# Side-chain replacements in a minibinder for a lasso peptide biosynthesis B2 protein

Target, the lasso peptide biosynthesis B2 protein from Bacteroidota: MNLPRRFKRLSRKEKKLFFRAFRCLFVAFLKTSFLPMKKYIRCMGTENKVINFVPDEKTAAFLADLKQAIRRAAKYAPFKSKCLQQAYAGKLILNRENIPATIFFGVAKDDMGGLKAHAWLKSGDFFVSGGKESPAFTVVSFFS

Starting binder, 65 residues: DLRAFLASLDDEELRDYARERLERIRKEHGVPYSPNVDDVVFFYRRVVRSGSEYDVFKAYFGFER

Predicted structure:
Amino acid sequence: MNLPRRFKRLSRKEKKLFFRAFRCLFVAFLKTSFLPMKKYIRCMGTENKVINFVPDEKTAAFLADLKQAIRRAAKYAPFKSKCLQQAYAGKLILNRENIPATIFFGVAKDDMGGLKAHAWLKSGDFFVSGGKESPAFTVVSFFS
Amino acid sequence: DLRAFLASLDDEELRDYARERLERIRKEHGVPYSPNVDDVVFFYRRVVRSGSEYDVFKAYFGFER
């Protein structure tokens, strides 16, 4: 793993969260590669469950730190860490923190007449991962 | 079973089901994007062909760039 000098400027807290995110991305990579989706997504919550959540200031700060940690870890991961793995990894961490969150699955037609898909993670109104691309997709399933 | 239910619908019924489900999702989650019924119908037709919604998701999530 080849980490840039920018990594050395991260605080101890940010570095710990980076490695935690990296570990959870690897777990997500293994599960999404070797298990049927039905098995690994069921553990992430109840399908089509609506949750209401408004984070306090401390939780909102943690969510922002987590978003950056996942982004950084995915950038340098030597294994598949795309939208599905990023959303899954974020949900794993938020579950352990007892912070409510929802994984959304969306679809759209691509330019070739095929299907493309996206996954993103929200906690309340905060996009933890996959938010930039999500407006182009239509939600067909979600797990809270 | 979602595949079996979707397979029982004709084209008009499938579109109506997709529209109703999208409106329910919009109301419950207040999603700020523009839902596309045609894309959902396209997805459902793939589910009928593939055997389950999870098989479709795995094909398009796990290995897409």
């Amino acid at each position: 793993m080849n980490l840039p000098r920018r990594f050395k400027r991260l605080s101890r807290k940010e570095k710990k969260l980076f490695f935690r995110a990296f570990r959870c991305l690897f777990v997500a990579f293994l599960k999404t590669s070797f298990l049927p989706m039905k098995k690994y997504i069921r553990c992430m919550g109840t399908e089509n469950k609506v949750i209401n959540f408004v984070p306090d200031e401390k939780t909102a700060a943690f969510l922002a730190d987590l978003k950056q940690a996942i982004r950084r870890a995915a950038k340098y991961a030597p294994f598949k860490s795309k939208c599905l793995q990023q959303a899954y990894a974020g949900k794993l961490i938020l579950n352990r923190e007892n912070i409510p969150a929802t994984i959304f699955f969306g679809v759209a037609k691509d330019d070739m007449g095929g299907l493309k898909a996206h996954a993103w993670l929200k906690s309340g109104d905060f996009f933890v991962s996959g938010g930039k691309e999500s407006p182009a997709f239509t939600v067909v399933s979600f797990f809270s | 079973d979602l595949r079996a239910f979707l397979a029982s619908l004709d084209d008009e019924e499938l579109r109506d089901y997709a529209r109703e489900r999208l409106e329910r999702i919009r109301k419950e989650h207040g999603v700020p994007y523009s839902p596309n019924v045609d894309d959902v119908v396209f997805f459902y037709r793939r589910v009928v062909r593939s055997g389950s919604e999870y098989d479709v998701f795995k094909a398009y999530f796990g290995f897409e760039r």

The site centres on target strands spanning F104–K109, G113–A119 and T138–F143, bordered by helical M37 and L84 and loops carrying V50 and K80. The binder approaches with helices 2, 3 and 4. All structures and outcomes are computed, and experiments might show something different.

Replacements are always in the binder, and target residues are marked as such. Each trial modifies the reference, the best design so far, and is compared with it.

## Trial 1: Y33→V + F43→V

What happens when two aromatics become valine?

Result: Predicted affinity falls sharply. In the reference, loop residue Y33 lies against target P135 and V139, while F43 in helix 3 covers target V107, L115 and V140. The variant cannot be placed reliably. Valine may be too short at either position.

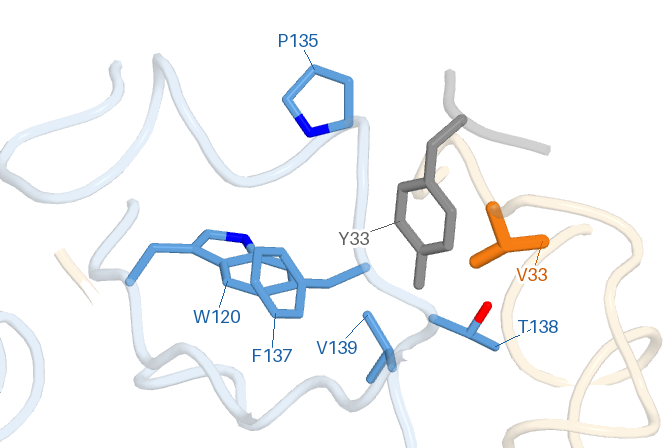
Y33→V near target P135 and V139, overlaid on the earlier pose, with the old side chain gray, the new orange and target residues blue. In every panel, a dashed line is a polar contact in that particular model; some don't hold up in repeat predictions, and the text doesn't count them.

## Trial 2: F43→M + E64→D

How do methionine and a shorter acid fare?

Result: The predicted effect is strongly negative, with no dependable binding arrangement. E64, in the tail, only grazes the target, so the likelier cause is exchanging F43's rigid ring for a flexible chain.

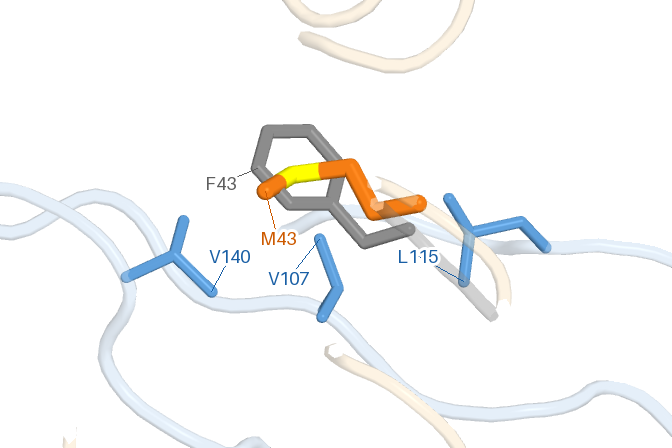
F43→M beside target V107, L115 and V140.

## Trial 3: H29→V

Does valine suit this position in helix 2?

Result: The modelled interface improves, and this becomes the reference. V29 gives up histidine's contact with target V50 but keeps target F104 and F142, whose greasy rings plausibly prefer a nonpolar partner. Nearby, binder I25 reaches target V140, and binder E28 hydrogen-bonds to the target V50 backbone.

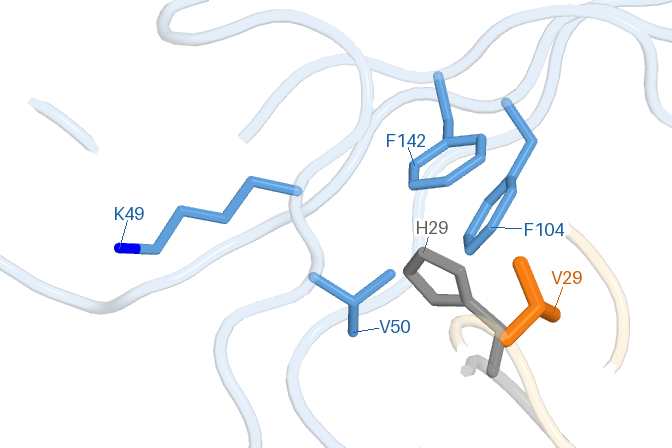
H29→V with target V50, F104 and F142.

## Trial 4: F61→Y

What does an added hydroxyl do in helix 4?

Result: Predicted affinity is about level, and the reference stays. F61 nestles among target residues including L84, F105 and A117, whereas Y61 meets target K116 instead. The contacts do not explain why this rearrangement costs so little.

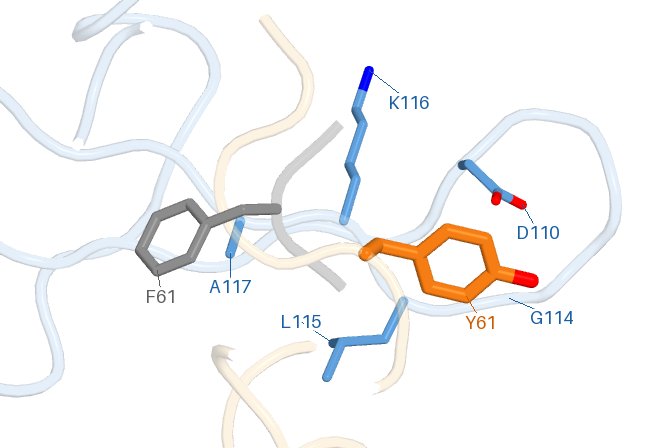
F61→Y near target L115, K116 and A117, with the old binder overlaid on the new pose.

## Trial 5: P35→L + F57→H + F63→Y

How does the binder take one loop replacement and two in helix 4?

Result: It is a far poorer predicted binder, with an uncertain position on the target. P35 and F63 are peripheral, but F57 rests on target M37, F105, V107 and V140. Smaller, polar histidine probably suits that hydrophobic patch badly, though it is not tested alone.

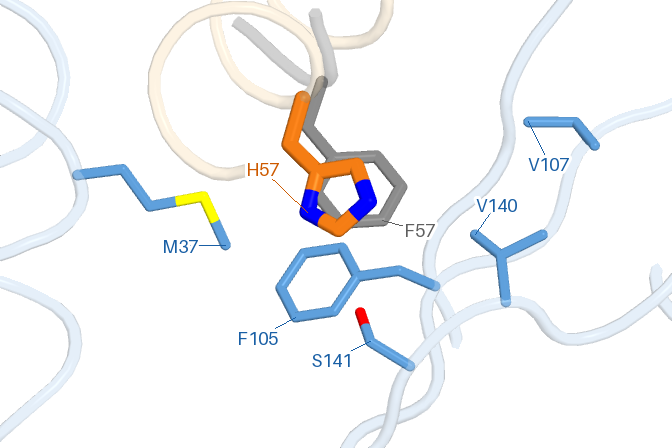
F57→H among target M37, F105, V107 and V140.

## Trial 6: F57→W + K58→H + R65→K

What follows from a larger ring plus two replacements of basic residues?

Result: The modelled interface deteriorates severely, and no trustworthy placement emerges. K58 and R65 only skim the target, which suggests that tryptophan overcrowds the space F57 fills.

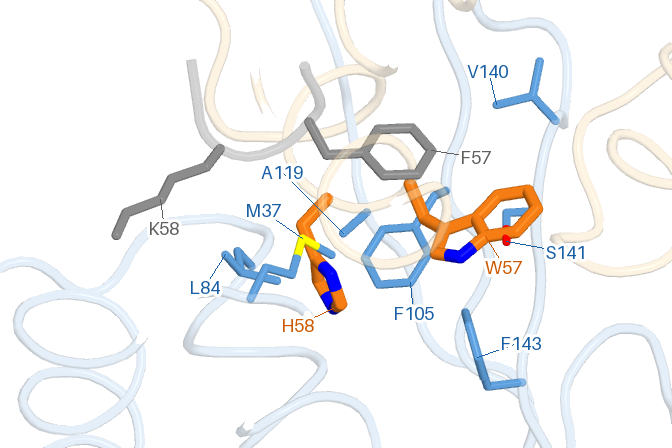
F57→W + K58→H near target M37, F105 and V140, overlaid on the earlier pose.

## Trial 7: E53→Q + R65→Q

Does swapping two charges for amides matter?

Result: The predicted effect is neutral, so neither is kept. Q53 removes a like-charge pairing with target E47, yet engages the target only lightly. Q65, like the arginine, merely brushes target K82 and its surroundings.

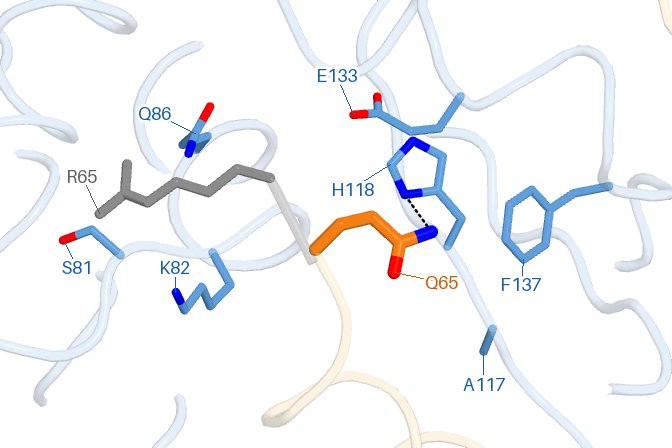
R65→Q near target K82, H118 and E133.

## Trial 8: F63→L

What if leucine replaces this ring in helix 4?

Result: Predicted affinity hardly moves, and the reference stands. F63 just grazes target K80, and L63 has no lasting partner, so the ring seems dispensable.

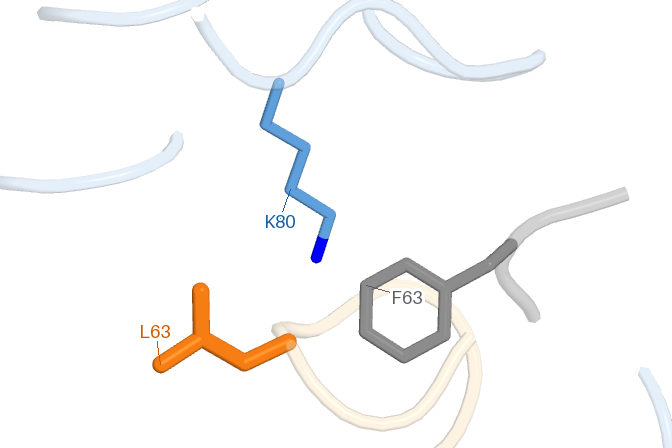
F63→L near target K80, with the old binder overlaid on the new pose.

## Trial 9: E28→K + F42→V + E64→N

How do a charge reversal, a smaller hydrophobe and an amide combine?

Result: The variant is a comparable predicted binder and is not adopted. K28 moves its hydrogen bond from the backbone of target V50 to that of N48. V42 loses target G114 but keeps K109 and L115, while N64 bonds to the target A117 backbone. Gains and losses may cancel.

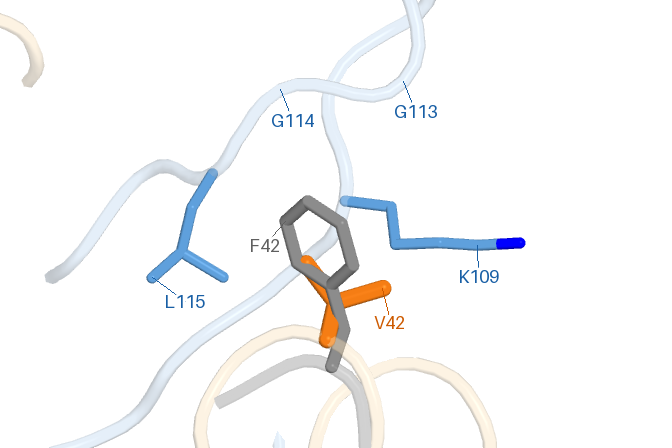
F42→V beside target K109, G114 and L115.

## Trial 10: N36→D + K58→Q + Y60→F

What comes of adding an acid while removing a positive charge and a hydroxyl?

Result: Predicted affinity rises, and all three enter the reference. D36 preserves the backbone hydrogen bond to target T138. Where lysine made only glancing contact, Q58 rests against target P36 and bonds to the M37 backbone. F60 lies on target K116 and A117, giving up L115 and a backbone bond. The glutamine's new bond may contribute, but no replacement is isolated.

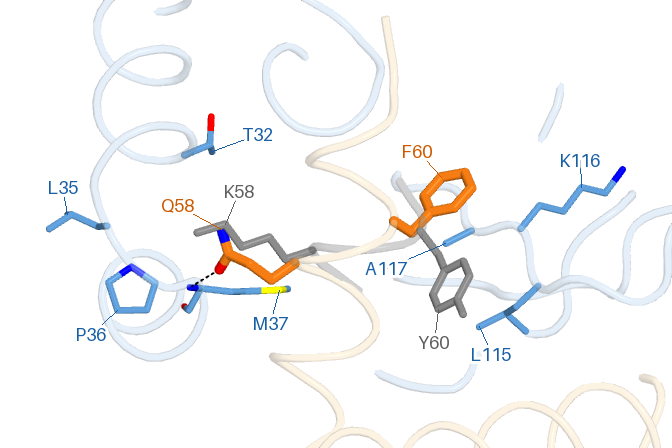
Y60→F + K58→Q with target P36, M37, K116 and A117.

## Trial 11: D36→P + F43→I + F57→Y

How do proline, isoleucine and tyrosine fare together?

Result: This set is expected to hurt greatly, and its placement is unresolved. Proline may disturb the backbone bond to target T138, I43 removes a ring from target V107 and L115, and Y57 brings a hydroxyl toward target F105. Any could be responsible.

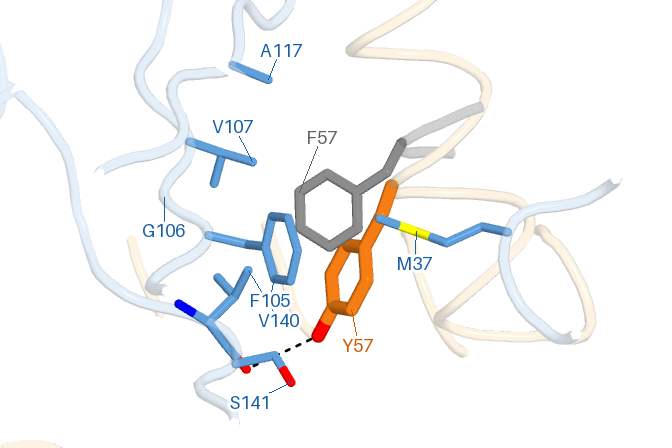
F57→Y among target M37, F105, V107 and V140.

## Trial 12: F61→Y + G62→Q

What does tyrosine do with glutamine next door?

Result: The predicted effect is negative. Y61 keeps target L84 and the backbone bond to K80, but loses F105, A117 and H118. Q62, like glycine, scarcely reaches the target. Since F61→Y alone is neutral in trial 4, the glutamine or the changed reference may matter.

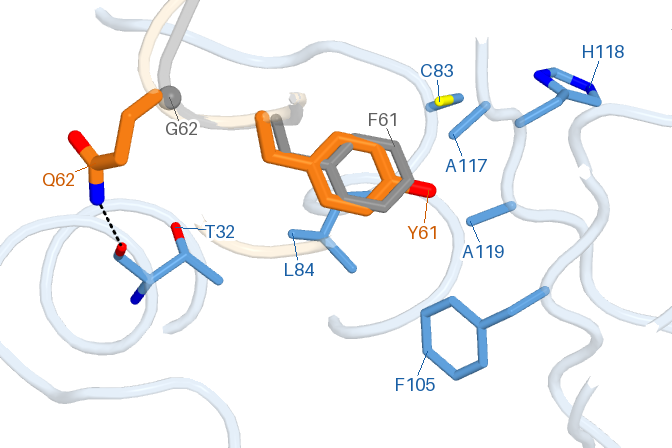
F61→Y + G62→Q near target L84, F105 and A117.

## Trial 13: Y33→R + F61→L

Can arginine and leucine stand in for two aromatics?

Result: The variant is a poorer predicted binder. R33 loses tyrosine's contact with target V139 and only brushes P135. L61 still sits against target L84 and F105, but lacks the backbone bond to K80. Either loss could account for the decline.

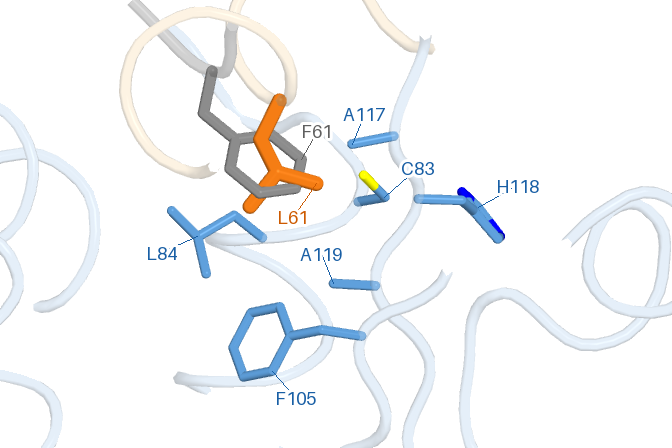
F61→L among target L84, F105, H118 and A119.

## Trial 14: R21→T + E28→L + F42→K

What happens when helix 2 loses two charges and helix 3 gains one?

Result: Predicted affinity falls steeply. T21 loses arginine's hydrogen bonds to target N48 and the V140 backbone, and L28 cannot bond to target V50. K42 keeps target L115 and bonds to the G113 backbone, but leaves K109. Losing helix 2's polar anchors is a plausible cause.

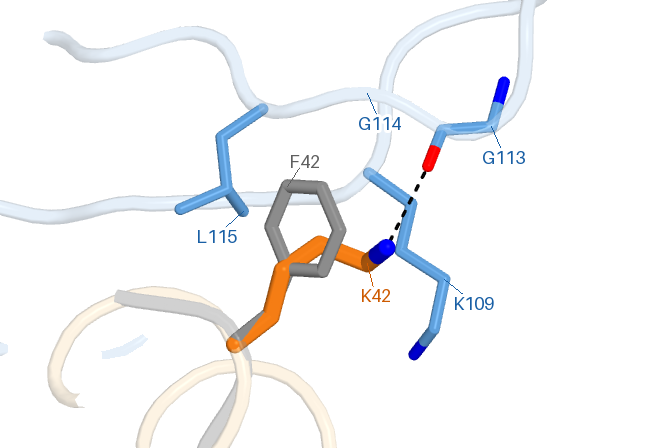
F42→K near target K109, G113 and L115.

## Trial 15: F60→M

Does a flexible chain suit position 60?

Result: The modelled interface is about as good, and F60 stays. M60 retains target K116 and A117 and adds L115, suggesting that a ring is optional here.

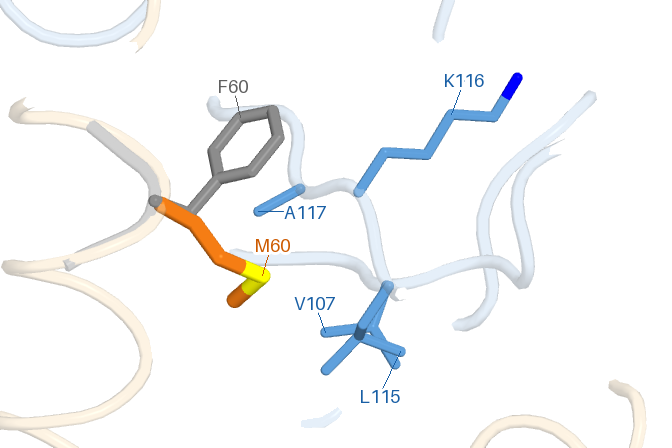
F60→M beside target L115, K116 and A117.

## Trial 16: D39→H + F63→Q

What do histidine in helix 3 and glutamine in helix 4 bring?

Result: The predicted effect is positive, and both join the reference. H39 keeps the hydrogen bond to target T138, trades one with the K109 backbone for one with V107, and lies across V107–K109. A ring that also hydrogen-bonds seems suited to these strands. Position 63 stays clear of the target, making H39 the likelier contributor, though it is not isolated.

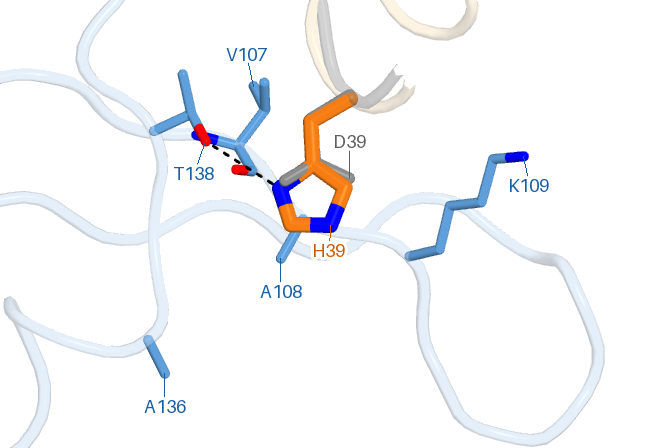
D39→H with target V107, A108, K109 and T138.

## Trial 17: E28→R + F57→M

How does the binder respond to arginine and methionine?

Result: The modelled interface deteriorates greatly. R28 shifts its bond to the target N48 backbone, as lysine does in the neutral trial 9. M57 keeps target M37 and F105 but loses V107, A117 and V140, so incomplete coverage of this patch is the stronger suspect.

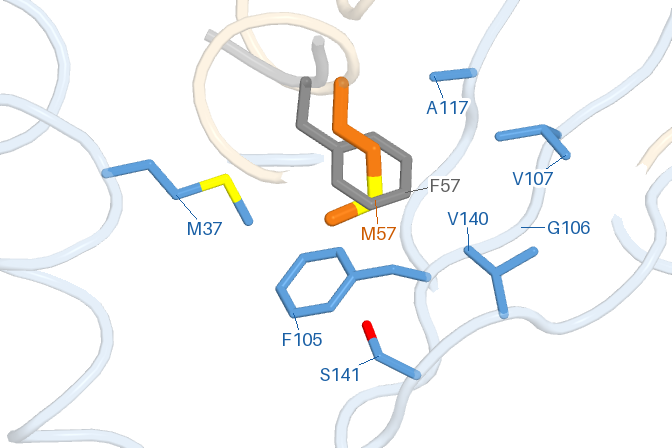
F57→M among target M37, F105, V107 and V140.

## The final design

The best design comes from trial 16 and carries H29→V + N36→D + D39→H + K58→Q + Y60→F + F63→Q. It is a far better predicted binder than the start, with a confidently modelled interface.

Final sequence: DLRAFLASLDDEELRDYARERLERIRKEVGVPYSPDVDHVVFFYRRVVRSGSEYDVFQAFFGQER

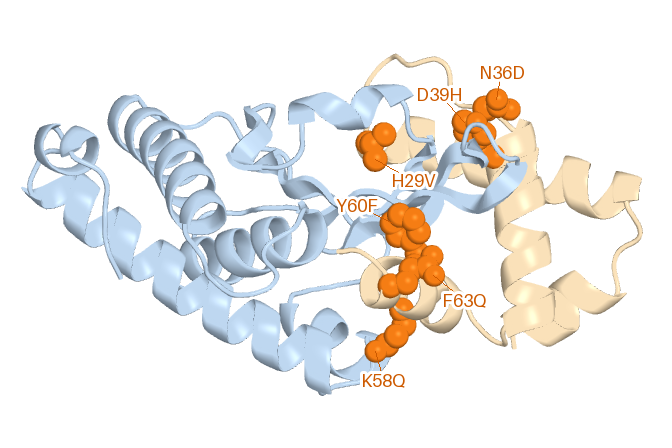
The final complex, with the target pale blue, the binder pale orange and side chains differing from the start as orange spheres.

## What this target wants

The predictions favor phenylalanine at binder positions 43 and 57, covering the hydrophobic surface formed by target M37, F105, V107, L115 and V140. Every variant replacing either fares far worse, although each includes other replacements. F61 extends this coverage to target L84, and no alternative tried improves on it.

In helix 2, they favor nonpolar V29 against target F104 and F142, with R21 and E28 supplying hydrogen bonds. Elsewhere, the best design combines hydrogen bonding from H39 and Q58 with a backbone bond from position 36 to target T138. Positions 60 and 63 appear more tolerant.

The predictions discourage shrinking, enlarging or adding polarity to the two central rings, and suggest caution about removing R21 or Y33 or placing proline at 36.